User: The target is a bifunctional riboflavin kinase/FMN adenylyltransferase from Pseudomonadota, possibly just one domain of it: MKLIRGIHNLSQAPHGCVLTIGNFDGVHRGHRALLQGLQEEGRRRGLPVVVMIFEPQPLELFATDKAPARLTRLREKLHYLAQCGVDYVLCVKFDRRFAALTAQTFISELLVARLGVQFLAVGDDFRFGASRAGDFLLLQTAGAEYGFCGFQHPNLL

The starting design is a 64-residue minibinder: MSFQELLNAMAWALGIFGSELSGRRRRYYARRLDEISKERPSPEAINKVIALLREFVEDLDRAQ

Modelled complex:
């Protein structure tokens, strides 16, 4: 398993993947079932399994006051994801530049152009993009246009 | 940060990290953010987004 730190380092991963986006804090049986299903899709398609996670710094992004940064036990999370057969972890910095992305730009530039996503799994009320414009319907519409499959899984808690 | 930039950043943060919260808590933050997004840009409206973000981060810390 390979860790990719930031979108600018995506050349370290092959183009084309099966992808899920999530926090994966704390191991849960539902996470294992999701990742097992994603491994099966990857095997069927001959594509690597990629998990996109984020480094959370939301108070530093929004506040002028010093706020405690939320610490994530990234090493433990990566160990777990490796045991679940994940090929690549893309760790995206949640910063001002990222937060300016529209839903359309996130899909077209990151998911399609950079990652070459073929299968994407997201949670059942996943919203994304500036103004919360992105939802699963938008992902399905984009999938029909760009040639990827979207799957919505139930939230596990 | 401008008012719109703060709204967009909160929108992304809720989408990315909101899965750690119950559906009820996620809907609360979504409603509050939507209400604030309809206000005219002002220092008061900006402070509401910042306060909502602080509440959200505290909720995430408790969920850990």
């Amino acid at each position: 398993m390979k860790l990719i730190r930031g979108i600018h380092n995506l050349s370290q991963a092959p183009h084309g993947c099966v992808l899920t986006i999530g926090n994966f804090d704390g191991v849960h049986r539902g996470h294992r079932a999701l990742l097992q299903g994603l491994q099966e899709e990857g095997r069927r398609r001959g594509l690597p399994v990629v998990v996109m996670i984020f480094e959370p710094q939301p108070l530093e992004l929004f506040a002028t006051d010093k706020a405690p940064a939320r610490l994530t036990r990234l090493r433990e999370k990566l160990h777990y994801l490796a045991q679940c057969g994940v090929d690549y972890v893309l760790c995206v910095k949640f910063d001002r530049r990222f937060a300016a992305l529209t839903a359309q730009t996130f899909i077209s530039e990151l998911l399609v152009a950079r990652l070459g996503v073929q299968f994407l799994a997201v949670g059942d009320d996943f919203r994304f993009g500036a103004s919360r414009a992105g939802d699963f319907l938008l992902l399905q519409t984009a999938g029909a246009e760009y040639g990827f499959c979207g799957f919505q899984h139930p939230n596990l808690l | 940060m401008s008012f719109q930039e703060l709204l967009n950043a909160m929108a992304w943060a809720l989408g990315i990290f909101g899965s750690e919260l119950s559906g009820r808590r996620r809907r609360y933050y979504a409603r509050r953010l939507d209400e604030i997004s309809k206000e005219r840009p002002s220092p008061e409206a900006i402070n509401k987004v910042i306060a909502l973000l602080r509440e959200f981060v505290e909720d995430l810390d408790r969920a850990q």

Where does it sit?

Advisor: Its first helix lies along a hydrophobic patch that includes target Phe54, Phe94 and Phe128. Its second reaches target Asp125, and its third covers target Leu59 and Phe62. Every structure and binding verdict here is computed rather than measured.

User: Where does the L14E, R54Y mutant stand relative to the start?

Advisor: Binder Leu14 grazes target Arg132, and binder Arg54 forms a salt bridge with target Asp65. The mutant is predicted to be far behind, with no reliable placement. Losing the bridge or charging a hydrophobic position could each be responsible.

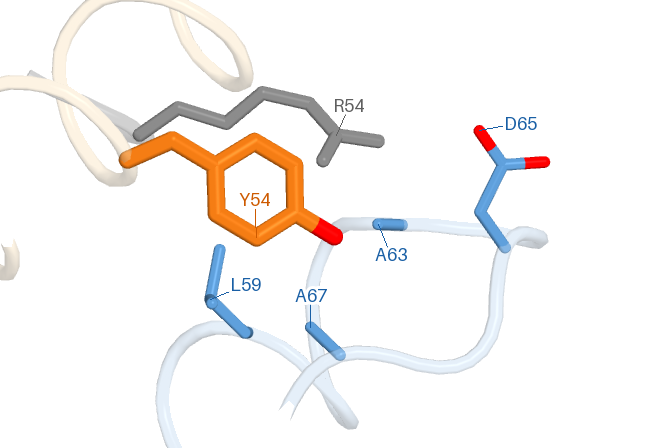
R54Y, overlaid on the earlier pose near target Asp65, with the old side chain gray, the new one orange and target residues blue. The close-ups each come from a single predicted structure, whose polar contacts are dashed; only those that persist from model to model count as bonds in the text.

User: What happens to affinity with A11G?

Advisor: Binder Ala11, in the first helix, rests against target Ser131 and Arg132. Predicted affinity rises, making this the running best. Gly11 only brushes Arg132, while binder Gln64 gains a hydrogen bond to target Arg73. Removing the methyl may let the helix settle better against this loop.

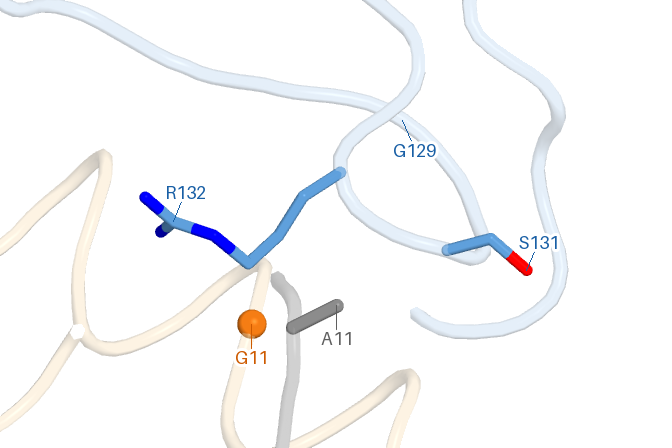
A11G beside target Gly129, Ser131 and Arg132.

User: How would W12S with E20L change engagement?

Advisor: Binder Trp12 nestles among target Phe94, Phe98, Phe106 and Phe128, hydrogen bonding to the backbone of Ala99 and Leu101. Binder Glu20 touches target Asn23. Modelled engagement weakens sharply, and no dependable pose emerges. Serine probably leaves the aromatic pocket empty, though E20L may contribute.

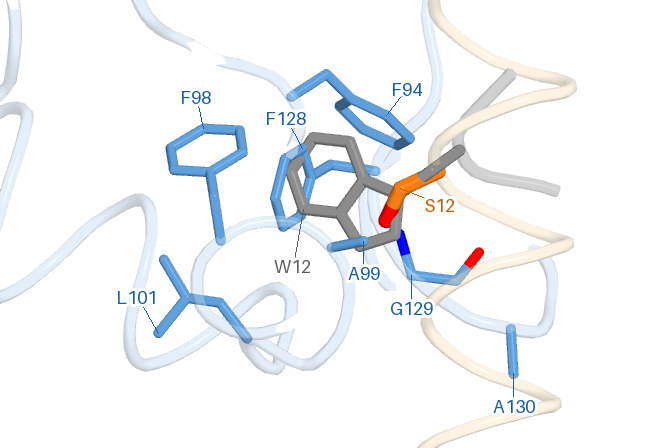
W12S among target Phe94, Phe98 and Phe128.

User: Would L6W with W12F be a stronger or weaker candidate?

Advisor: Binder Leu6 lies against target Phe62, and binder Trp12 fills the aromatic pocket. Much weaker, the predictions suggest. The pose shifts and Trp6 hardly reaches Phe62. Phe12 keeps the aromatic neighbours but lacks the backbone hydrogen bonds. Either loss could matter.

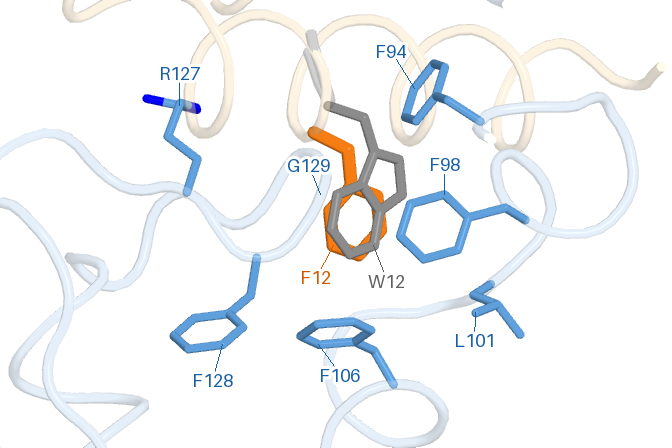
W12F among target Phe94, Phe98, Phe106 and Phe128.

User: Where does N8F with Q64D stand against the running best?

Advisor: Binder Asn8 hydrogen bonds to the backbone of target Ser131, and the binder's terminal Gln64 to target Arg73. It is predicted to trail badly, without a trustworthy pose. Phenylalanine's side chain cannot replace asparagine's hydrogen bond, a plausible cause that this pair does not isolate.

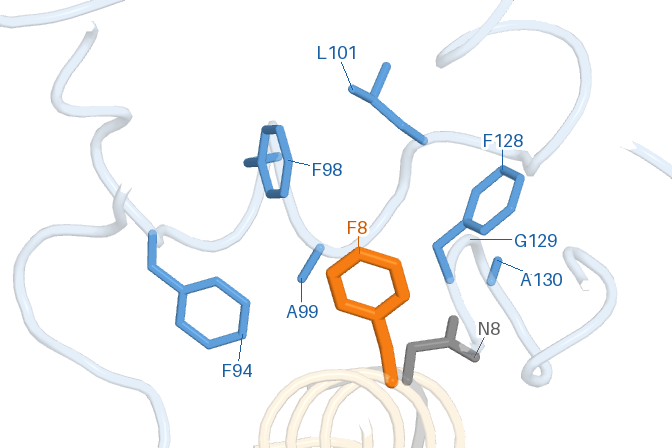
N8F near target Phe128, Gly129 and Ala130.

User: What happens to affinity when I50K and L53F are introduced?

Advisor: In the binder's third helix, Ile50 has no lasting target contact and Leu53 touches target Phe62. Computed affinity rises, so both join A11G in the running best. Lys50 reaches target Ala63, and Phe53 covers target Leu61 and Phe62. Binder Phe17 also gains target Leu71 and Phe94. Broader hydrophobic packing may explain the gain, though neither change is tested alone.

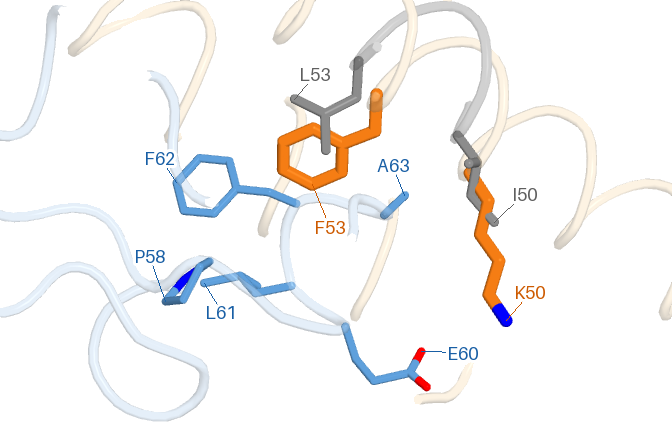
L53F and I50K beside target Leu61, Phe62 and Ala63.

User: How would W12N with V57W alter engagement?

Advisor: Binder Trp12 occupies its pocket, and binder Val57 touches target Phe62 and Pro68. Engagement is expected to weaken greatly. In a shifted pose, Trp57 spreads onto target Pro56, Leu59 and Thr64. Asn12 makes backbone hydrogen bonds but loses target Phe98 and Phe106, suggesting that polar bonds cannot replace a filled pocket.

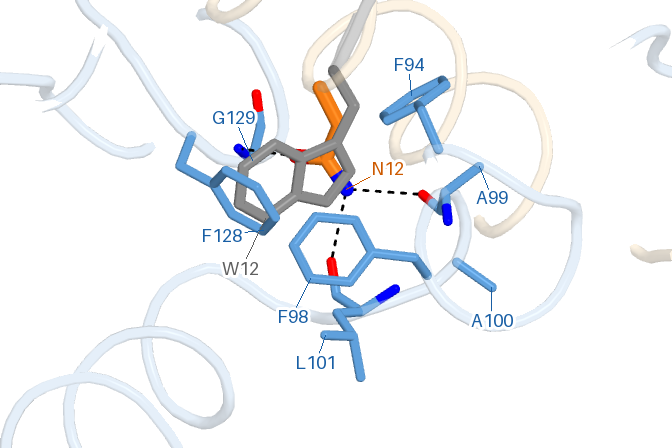
W12N near target Phe94, Ala99, Leu101 and Gly129.

User: Is G15E with K50H a stronger or weaker candidate?

Advisor: Binder Gly15 skims target Phe126, Arg127 and Arg132, and binder Lys50 touches target Ala63. It looks much weaker in the predictions. Glu15 gains a salt bridge to Arg132 and His50 meets target Phe62, but binder Trp12 loses its hydrogen bond to target Leu101, and binder Glu5 its bridge to target Arg96. The new contacts may disturb the first helix's fit.

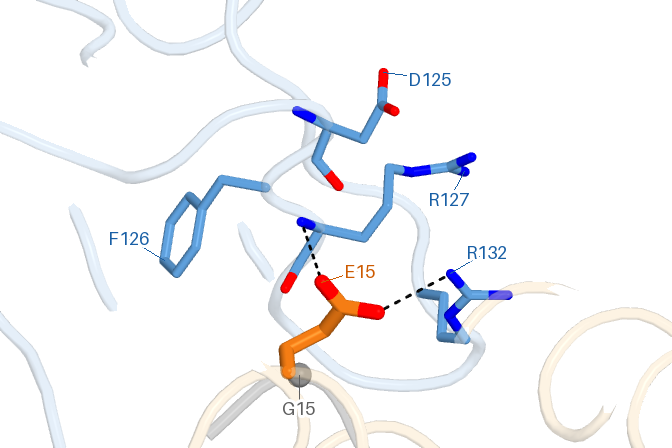
G15E beside target Arg127 and Arg132.

User: Where does M1Y with E20K rank against the running best?

Advisor: Binder Met1 touches target Leu61 and Arg96. Binder Glu20 contacts target Asn23 and bridges to Arg70, close to the like-charged Asp25. The mutant is computed to be far behind. Tyr1 keeps only Arg96, and Lys20 pairs with Asp25 instead of Arg70. Relieving the repulsion apparently fails to repay what is lost.

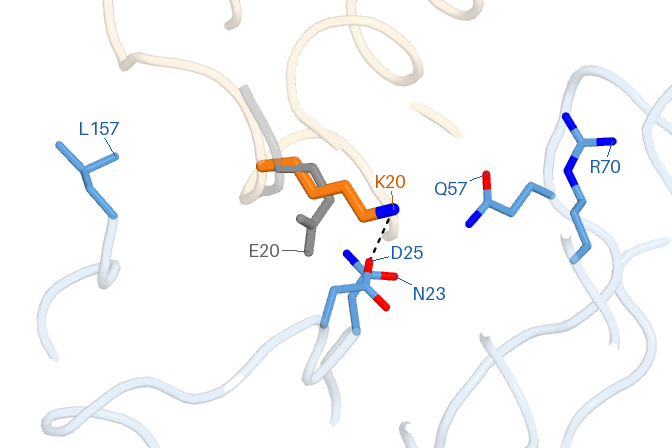
E20K near target Asn23, Asp25 and Arg70.

User: What does W12Y do to affinity?

Advisor: Binder Trp12 contacts the pocket's phenylalanines and bonds to the backbone of target Leu101. Predicted affinity falls steeply. Tyr12 bonds to the backbone of target Leu101 and Gly129 but no longer packs against Leu101 or Phe106. This lone change suggests that the pocket needs the size and shape of tryptophan's double ring.

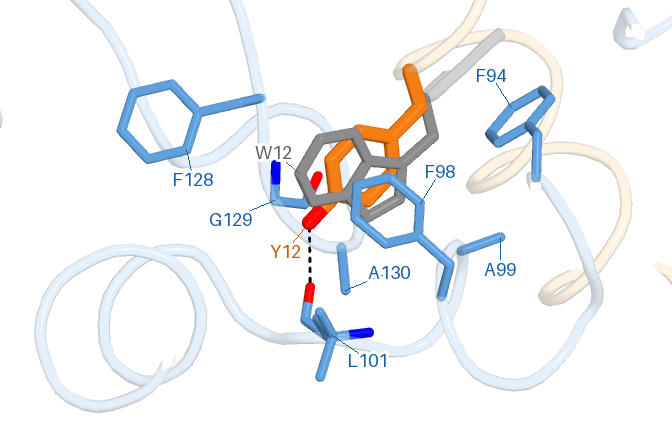
W12Y among target Phe94, Phe98, Leu101 and Gly129.

User: How would W12V with R26H affect engagement?

Advisor: Binder Trp12 holds the pocket, while binder Arg26, in the second helix, forms a salt bridge with target Asp125. Modelled engagement is far weaker, with no convincing pose. Valine is probably too small, and the mostly neutral histidine is unlikely to keep the bridge.

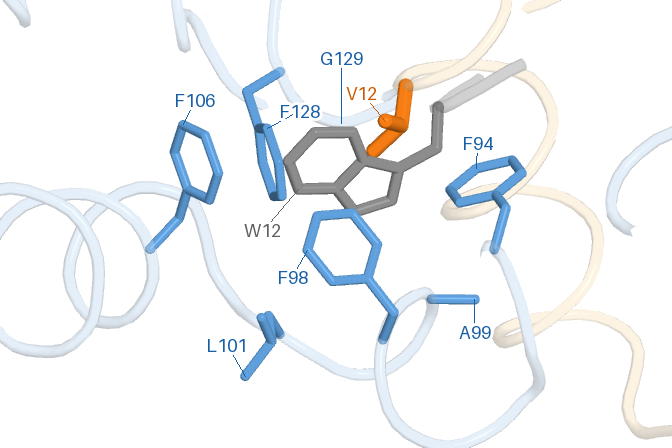
W12V among target Phe94, Phe106 and Phe128.

User: Would M1Y alone be stronger or weaker?

Advisor: Met1, at the binder's tip, lies against target Leu61 and Arg96. Weaker, by prediction. Tyr1 trades Leu61 for target Leu59, and binder Phe17 loses target Leu71. Flexible methionine may simply fit better. The drop is smaller than with E20K included, implying that Lys20 adds its own cost.

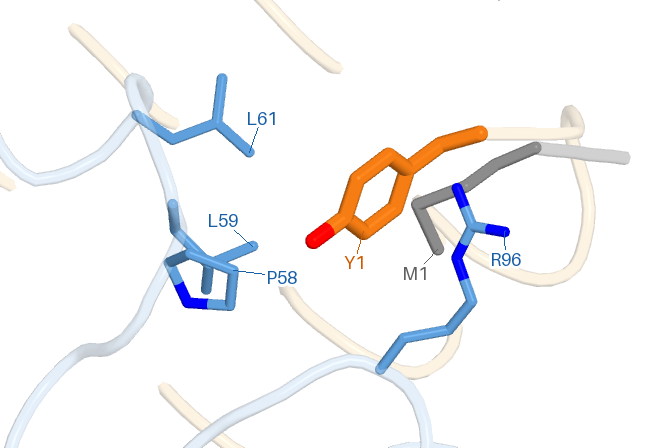
M1Y near target Leu59, Leu61 and Arg96.

User: Where does E5S with D61L stand?

Advisor: Binder Glu5 pairs with target Arg96, and binder Asp61 touches target Pro68 and bonds to the backbone of Ala69. It is predicted to be behind the running best. Ser5 makes no stable contact, Leu61 of the binder meets target Leu59, and binder Phe17 loses packing. The lost interactions probably outweigh the new ones.

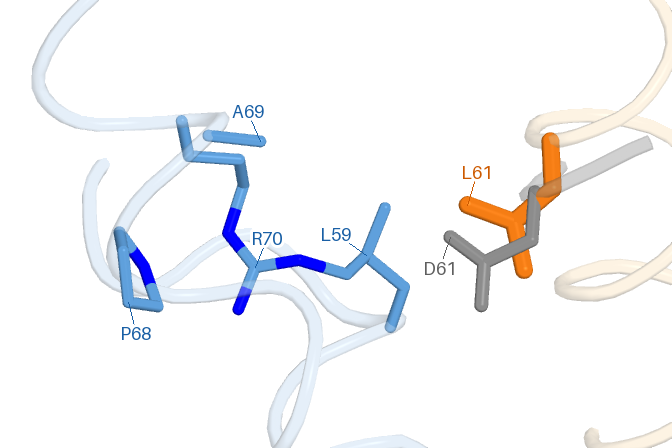
D61L near target Leu59, Pro68 and Ala69.

User: What happens to affinity with M1R and I16E?

Advisor: Binder Met1 touches target Leu61 and Arg96, and binder Ile16 sits against target Phe54 and Phe94. Computed affinity drops heavily, leaving the placement uncertain. Burying a carboxylate among phenylalanines is likely costly, and Arg1 could also repel Arg96.

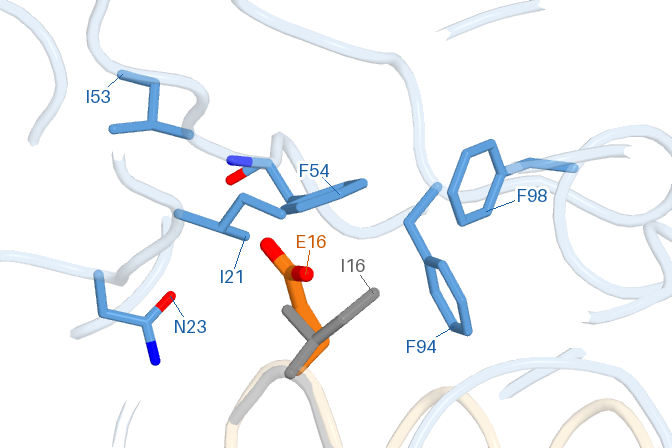
I16E, overlaid on the earlier pose near target Phe54 and Phe94.

User: How would R26Y change engagement?

Advisor: Binder Arg26 pairs with target Asp125. Predicted engagement weakens greatly. Tyr26 still touches Asp125 and bonds to its backbone, but the salt bridge disappears and the pose moves. The positive charge probably helps position the binder.

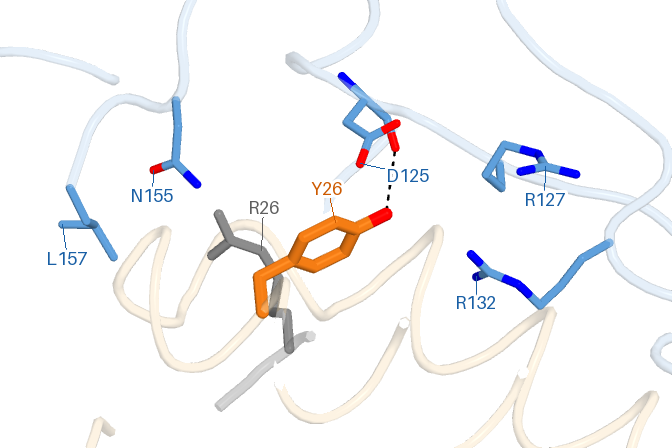
R26Y beside target Asp125, Arg127 and Asn155.

User: Would A9Y with I16L make a stronger or weaker candidate?

Advisor: Binder Ala9 touches only target Leu61, and binder Ile16 packs against target Phe54 and Phe94. Stronger, the predictions indicate, and both changes enter the running best. Tyr9 keeps Leu61 and adds target Phe94, Asp95, Arg96 and Ala99, while Leu16 retains both phenylalanines. Tyrosine plausibly fills unused space, but the credit cannot be divided.

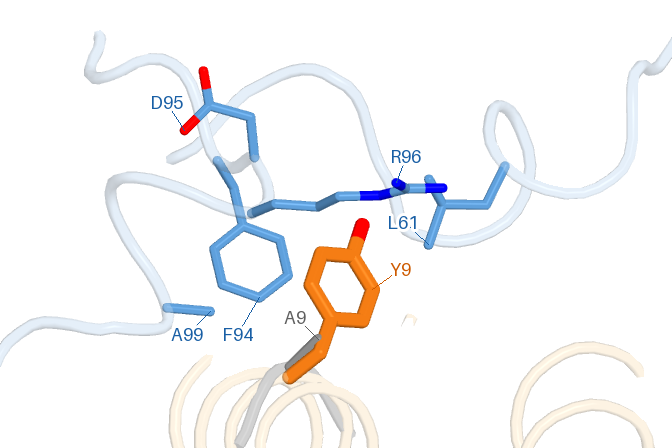
A9Y among target Leu61, Phe94, Arg96 and Ala99.

User: Where does L16W stand relative to that running best?

Advisor: Binder Leu16 rests on target Phe54 and Phe94. The mutant is modelled as far behind. Trp16 reaches target Ile21, Met52, Phe106 and Phe126 but loses Phe94. The added contacts do not explain the drop, though the ring may be too bulky.

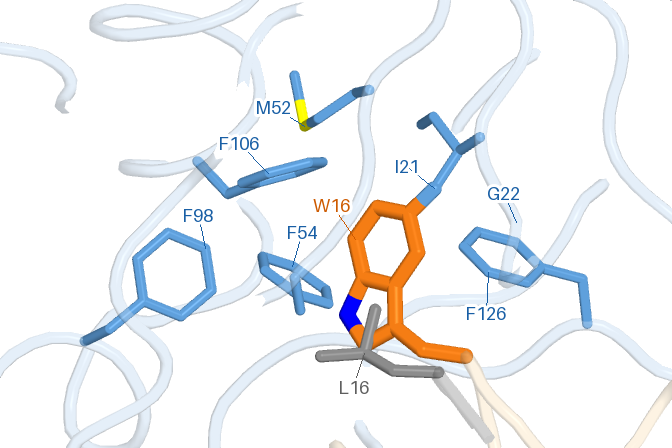
L16W among target Ile21, Met52, Phe54 and Phe126.

User: What happens to affinity with L16P and E20Q?

Advisor: Binder Leu16 contacts target Phe54 and Phe94, and binder Glu20 hydrogen bonds to target Asn23 beside Asp25. Expected affinity falls sharply. Pro16 exchanges Phe94 for target Phe126, and Gln20 touches Asp25 without the Asn23 bond. Proline probably distorts the helix, although either change could contribute.

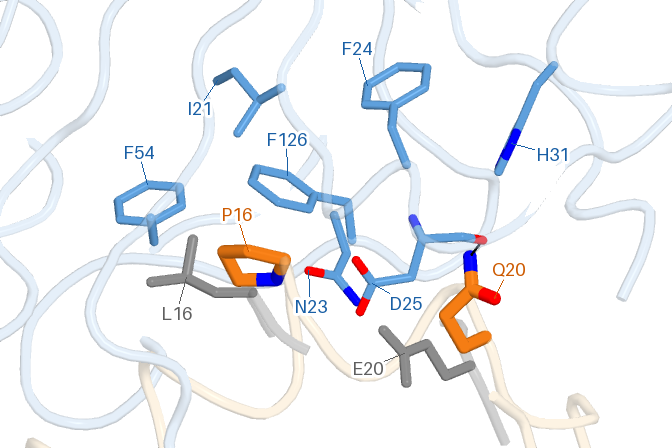
E20Q and L16P near target Asn23, Asp25, Phe54 and Phe126.

User: Which design comes out best overall?

Advisor: The one carrying A9Y, A11G, I16L, I50K and L53F, predicted to bind far better than the start, with a confidently modelled interface: MSFQELLNYMGWALGLFGSELSGRRRRYYARRLDEISKERPSPEAINKVKALFREFVEDLDRAQ

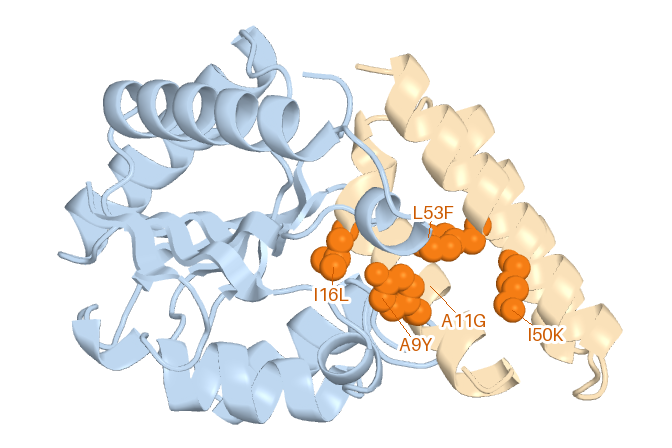
The final complex, with the target pale blue, the binder pale orange and side chains that differ from the start as orange spheres.

User: What does this target want from a binder?

Advisor: The predictions favor a first helix anchored by Trp12, which fills the pocket of target Phe94, Phe98, Phe106 and Phe128 and bonds to the adjoining backbone. Around it, they favor glycine at binder position 11, a medium aliphatic side chain at 16, and Tyr9, seen together with Leu16. On the third helix, they favor Phe53 over target Leu61 and Phe62, accompanied by Lys50.

At the polar edge, they favor keeping binder Arg26 against target Asp125 and, less certainly, binder Asn8 at target Ser131 and binder Glu20 at target Asn23.

They disfavor every tested replacement of binder Trp12, even aromatic ones, along with tryptophan at 16 and tyrosine at 1 or 26. Paired changes also caution against glutamate at 15 or 16, proline at 16 and lysine at 20. New contacts are favored mainly when the existing anchors stay in place.